User: What are the target and starting design, and how do they fit together?
Target, the C-terminal region of TonB: MARRRIQLVWLVAALLLVCSARARAEEEKVNTIREAIAKIGSCWKPPPLARANPIDITVIVSFNRAGEILGRPRITYESEQATDNDRVEYRVAVMEALQRCSPMPFTDSMAGAVAGRPFAIQFHNRKPPPPQPTEKRAWLTPKIL
Starting binder: MYYYKVDADTADALIKALKNDKDPNVRIYFGISADGEYFYFEFRDASNPKYAKLYKEIKEELR

Predicted starting complex, target first:
């Protein structure tokens, strides 16, 4: 009698795991810029504070239609105060994040819109502020390029 | 250089409207800033009325 209750619990847990995996796979499709941001953010694992000081690092990366990284990602900015160790730790962490996200699961519509276009991505180890965009014409800054 | 700093929904509409734009003088960047969801579209000539008109049309549509 106890074995049937234990087997039922395992069967229910296994069923829940299958349903969760299926739902998660469908939610991974990226059809908008907002979804692309969320996906890339989910791949980001900053170096622990015990290993490196927190810095900002900007990388230019492009994807093909299959969501694979196109060419070689290029680092265009690192915080001025970064030590050599901070730069190494963050460069490695960025490349690992890009590998975890590759291939980006673009829908056909999104792939057509973004393939070959550069993403300028700034990675950091701070709590993100709430999004409050202010739209206006502005000058590009080194942090974005 | 001038660019339009836009939110994610505006950036999404812009990149989809521009998917066939082959103008070699246009550089279109997508970025995620440390301070939130900011996207940048860089145009070599921000005075180009084509992109100003497209931006205005998209903002009207999203209103």

Advisor: This 63-residue minibinder pairs its first strand with the target's Lys136 and Ala138, and its second with Pro118 and Ala120. Its first helix lies against the target's Ile33, Met110 and Ala113. All structures and outcomes here are computational predictions, and none has been measured.

User: What does Ile15Leu + Phe30Ile + Glu37Asp + Phe39Val do?

Advisor: It comes out ahead in the prediction and becomes the current lead. Binder residue 30 shifts its backbone pairing from the target's Pro118 and Ala120 to Ala120 and Gln122, and packs against Ile37 and Phe119. Leu15 adds contact with target Arg117, while Asp37 gives up a salt bridge to target Arg34 and Val39 leaves target Ile33. Smaller side chains may let the strand settle differently, though no substitution is isolated.

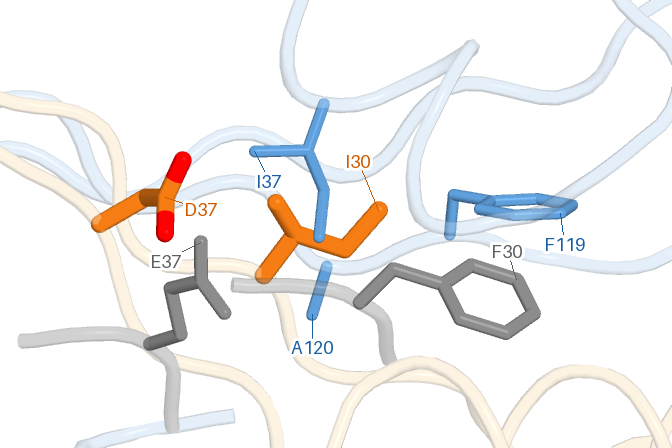
Phe30Ile + Glu37Asp near target Ile37, Phe119 and Ala120, with old side chains gray, new ones orange and target residues blue. These views use one predicted model apiece and draw its polar contacts as dashes; the description keeps to bonds found in a majority of the models.

User: And Ile28Glu + Ala34Lys + Tyr55Asn?

Advisor: This variant falls far behind in the prediction, with no reliable pose. The binder's Ile28 packs against target Phe119 in the current lead, whereas Ala34 and Tyr55 only graze the target. A charge in that hydrophobic contact is the likeliest problem.

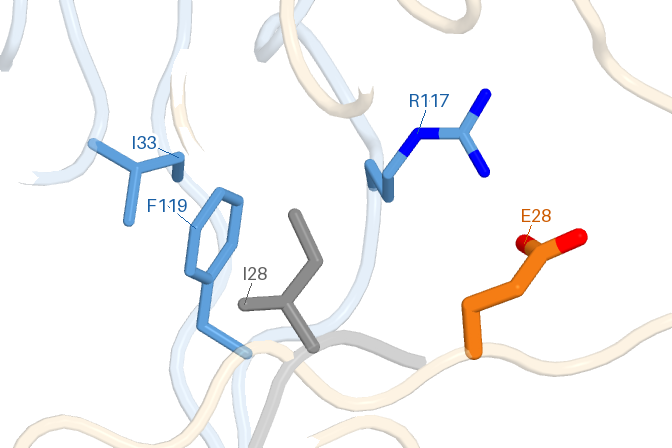
Ile28Glu beside target Ile33, Arg117 and Phe119.

User: How does Lys5Tyr + Ile32Pro + Asn48Phe fare?

Advisor: It comes out behind, and the modelled pose moves. The binder's Ile32 packs against target Ile37, Ile40, Trp44 and Phe123 and pairs with the backbone of Gln122 and His124; proline here merely brushes Gln122. Neither Tyr5 nor Phe48 finds a steady contact to compensate.

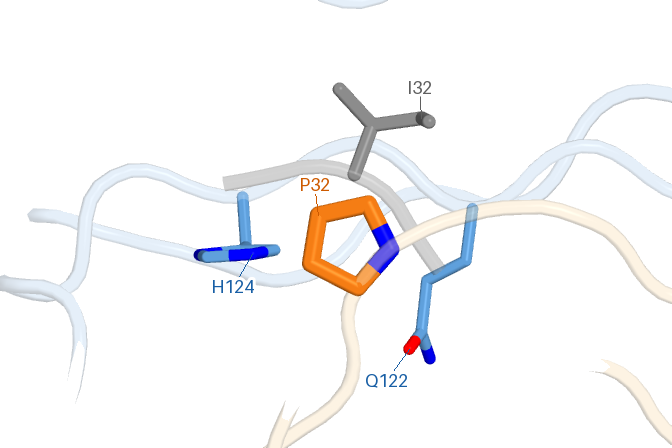
Ile32Pro near target Gln122 and His124.

User: What about Ala8Gly + Asp12Glu + Ala52Leu?

Advisor: The prediction puts it far behind. In a shifted pose, the binder's Gly8 loses packing against target Arg34, and the longer Glu12 loses aspartate's hydrogen bond to the backbone of target Ile33. Leu52 reaches target Trp139, but glycine's flexibility and the missing bond may loosen the first helix.

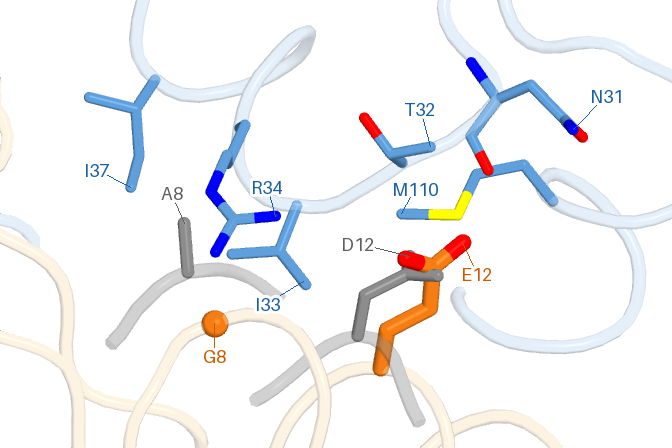
Asp12Glu + Ala8Gly near target Thr32, Ile33 and Arg34.

User: And Ala8Ile + Ile32Phe + Tyr55Gly?

Advisor: It comes out behind in the prediction. The binder's Ile8 adds contact with target Ile33, and Gly55 stays peripheral. Phe32, however, loses the target's Ile40, Trp44 and Phe123 along with its backbone pairing, and Ile28 leaves target Phe119. The ring may be too bulky, displacing the strand.

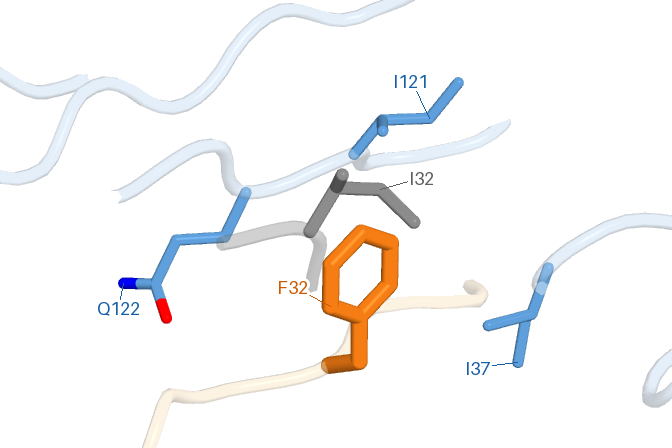
Ile32Phe beside target Ile37, Ile121 and Gln122.

User: What happens with Ile30Asn + Tyr38Val + Tyr40Trp?

Advisor: This one lands behind in the prediction. The binder's polar Asn30 loses packing against target Phe119 and pairing with Ala120. Val38 drops tyrosine's contacts with target Gln122 and His124, while position 40 stays off the interface. Either loss could matter.

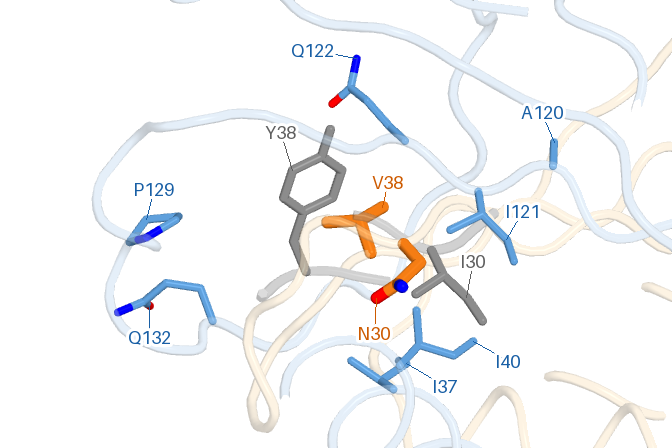
Ile30Asn + Tyr38Val near target Ile37, Ala120 and Gln122.

User: How about Lys22Gln + Ile28Met + Tyr55Phe?

Advisor: It comes out behind, with a changed pose. The binder's Gln22 loses lysine's hydrogen bond to the backbone of target Ala115 and its packing against Arg117. Met28 loses target Phe119 and Ala120, and Phe55 remains marginal. Flexible methionine may hold a strand less well than branched isoleucine.

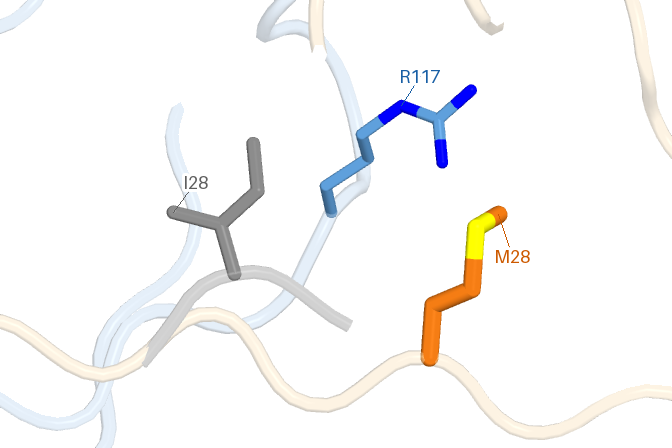
Ile28Met near target Arg117.

User: And Leu15Ile + Tyr29Trp + Ile30Lys + Ser33Thr?

Advisor: The variant ends far behind in the prediction and yields no dependable pose. Lys30 puts a charge where the binder meets the target's hydrophobic Ile37 and Phe119, a plausible cause. Trp29 also removes the hydroxyl that bonds to target Thr58; the other substitutions are more conservative.

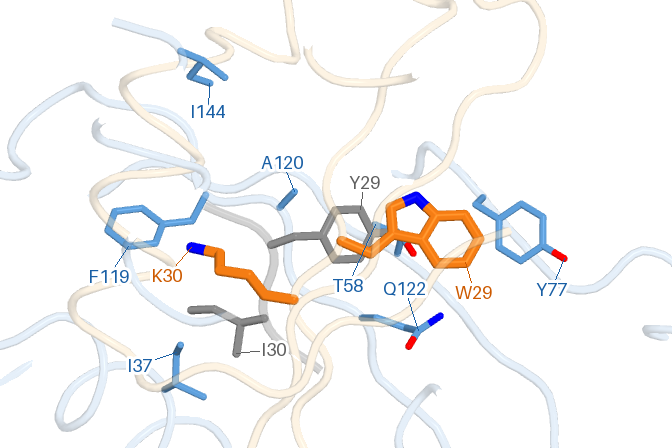
Ile30Lys + Tyr29Trp near target Ile37, Thr58 and Phe119.

User: What does Gly31Asp + Ile32Pro + Asp35Ser do?

Advisor: It comes out ahead in the prediction, and all three substitutions enter the current lead. The binder's Asp31 hydrogen-bonds to target His124, which glycine does not. Pro32 gives up backbone pairing but packs against target Ile40, Ile121 and Phe123, while Ser35 leaves target Lys127 and Pro128. As the pose shifts, binder Asp23 and Val26 gain backbone bonds to target Arg117, although Leu15 loosens. Proline's earlier showing suggests that its value depends on the accompanying substitutions.

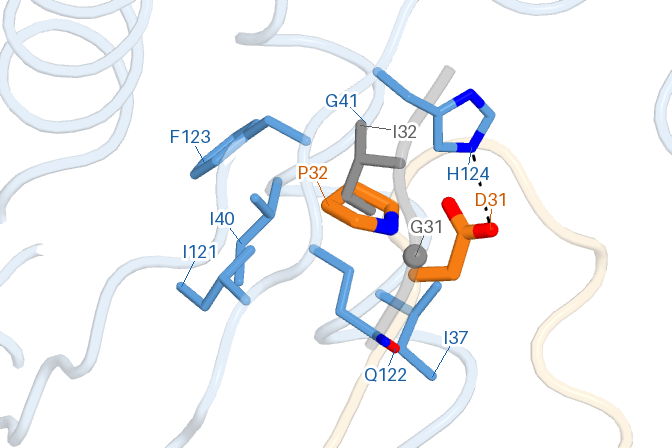
Ile32Pro + Gly31Asp near target Ile40, Ile121, Phe123 and His124.

User: And Asp23Gly + Pro24Leu + Ile30Ala?

Advisor: Against the current lead, it comes out behind. The binder's Ala30 keeps its backbone pairing but no longer reaches target Phe119 or Ile121. Gly23 loses the bond to target Arg117, which Leu24 only grazes. Thinner packing and a more flexible loop may both contribute.

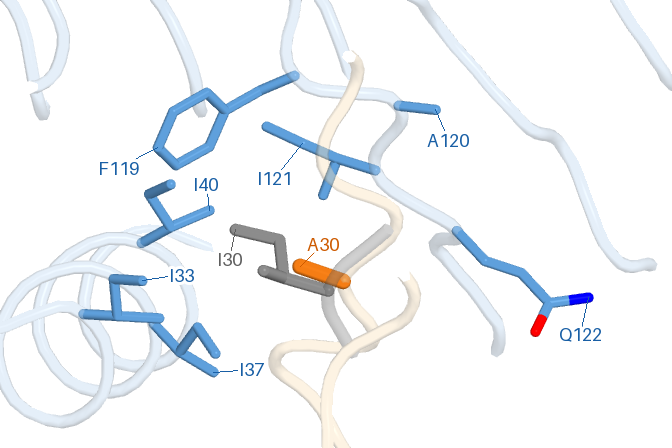
Ile30Ala near target Ile37, Phe119 and Ile121.

User: What about Ala8Gly + Lys16Tyr + Leu18Arg?

Advisor: The prediction places it far behind. The binder's Tyr16 gains hydrogen bonds to target Asn31 and packs against Ser109, Met110 and Ala113. Yet Gly8 again leaves target Arg34. Arg18 keeps its backbone bond to target Arg117, but Asp23 and Val26 lose theirs, perhaps because the added positive charge disturbs that region.

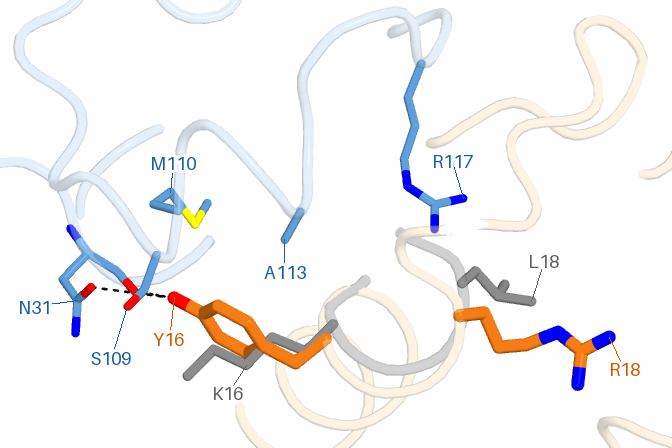
Lys16Tyr + Leu18Arg near target Asn31, Met110 and Arg117.

User: How does Leu15Val + Val26Ala + Asp37Leu fare?

Advisor: It comes out behind in the prediction. The binder's Val15 packs more closely against target Ile33, Ala113 and Val114 as the pose moves. However, Ala26 loses its hold on target Arg117, and Leu37 cannot form the salt bridge that Asp37 now makes with target Arg34. These losses seem to outweigh the packing.

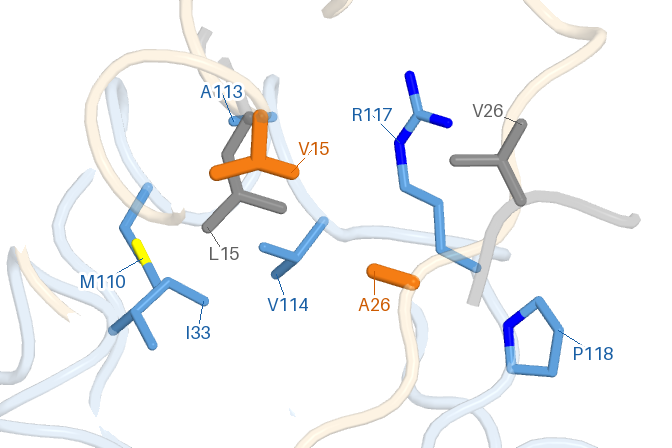
Leu15Val + Val26Ala near target Ile33, Ala113 and Arg117.

User: And Tyr3Leu + Ile28Trp + Ile30Met?

Advisor: This variant trails far behind in the prediction. The binder's Leu3 reaches target Lys143, but Trp28 loses pairing with target Pro118, and Met30 leaves Ile121. Binder residues 21, 23 and 26 also release target Arg117. The shifted pose suggests that shape matters here as well as hydrophobicity.

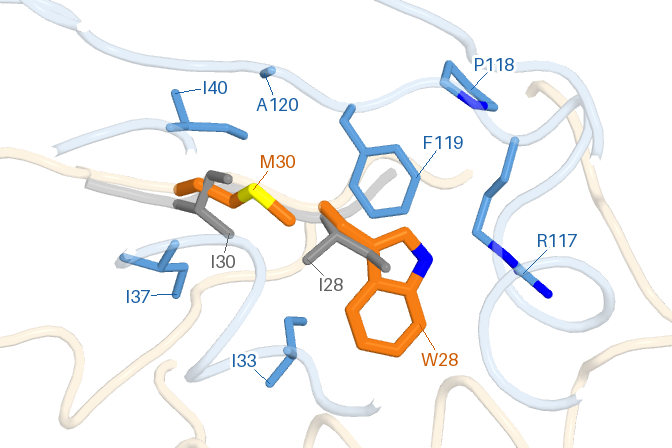
Ile30Met + Ile28Trp near target Ile37, Pro118 and Phe119.

User: What happens with Asp21Glu + Asp23Glu + Asp37Ser?

Advisor: It comes out far behind in the prediction. Both binder glutamates keep their charge yet lose the backbone bonds to target Arg117, and neighboring Lys22 lets go of target Gly112 and Ala115. Short aspartates may help shape this loop. Ser37 also forfeits the salt bridge to target Arg34.

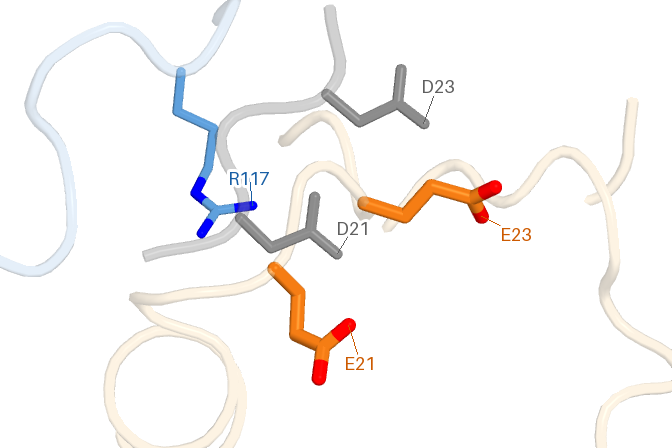
Asp21Glu + Asp23Glu near target Arg117.

User: How about Lys5Tyr + Lys16Arg + Tyr29Arg?

Advisor: The prediction puts it ahead, making it the current lead. The binder's Tyr5 now bonds to the backbones of target Gln132 and Lys136, where lysine has no steady contact. Arg16 turns a glancing contact into hydrogen bonds with target Asn31 and Ser109. Arg29 retains packing against target Ala120 and Gln122 and adds a bond to the backbone of Leu145. The first strand also regains pairing with target Ala138. Long hydrogen-bond donors seem to suit these edges, though the credit cannot be divided.

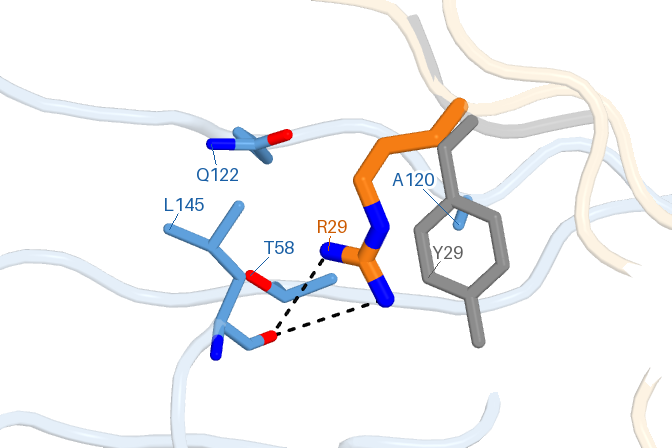
Tyr29Arg near target Ala120, Gln122 and Leu145.

User: And Arg27Asn + Ile28Val + Asp31Tyr?

Advisor: It comes out far behind in the prediction. The binder's Asn27 removes a like charge near target Arg74 but loses packing against Ile60. Val28 keeps its pairing while leaving target Ile33, and Tyr31 trades the bond to target His124 for packing against Gln122 and Pro130. Lost contacts apparently outweigh any relief from repulsion.

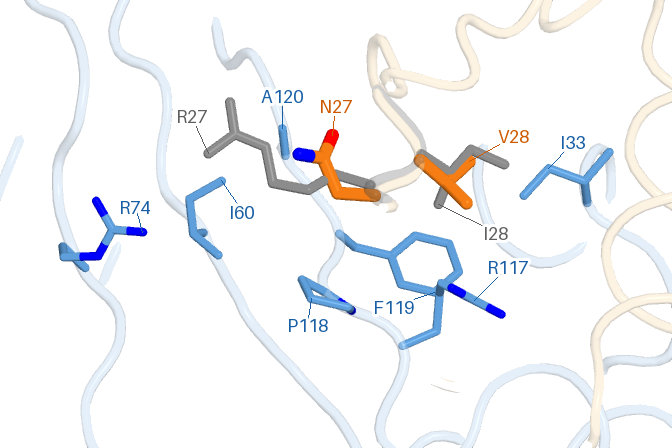
Ile28Val + Arg27Asn near target Ile33, Ile60 and Arg74.

User: Which design is best overall?

Advisor: The best is the variant that adds Lys5Tyr + Lys16Arg + Tyr29Arg to the two earlier sets carried forward. It comes out far ahead of the start, with a confidently predicted interface.
Final binder: MYYYYVDADTADALLRALKNDKDPNVRIRIDPSASGDYVYFEFRDASNPKYAKLYKEIKEELR

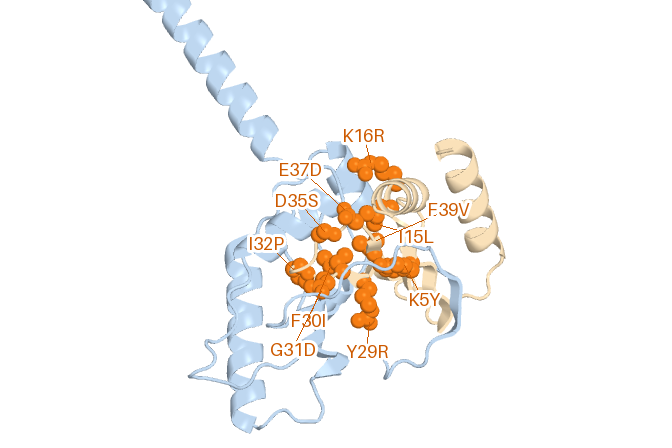
The final complex, with the target pale blue, the binder pale orange and side chains that differ from the start as orange spheres.

User: What does this target want from a binder?

Advisor: The predictions favor strands paired along the target's Pro118 to Gln122 and Lys136 to Leu140. Isoleucines at binder positions 28 and 30 cover the hydrophobic patch of target Ile33, Ile37, Phe119 and Ile121. Binder Pro32 extends that packing, in a setting where Asp31 bonds to target His124.

Around this core, they favor a binder loop with Asp21, Lys22, Asp23 and Val26 holding target Arg117, Asp12 bonding to the backbone of target Ile33, and Asp37 facing target Arg34. Binder Tyr5, Arg16 and Arg29 supply hydrogen bonds at the edges.

They disfavor charged, polar, smaller or bulkier replacements at binder positions 28 and 30, glycine at 8, and lengthening the aspartates at 12, 21 and 23. Because every variant combines substitutions, these individual preferences remain inferences.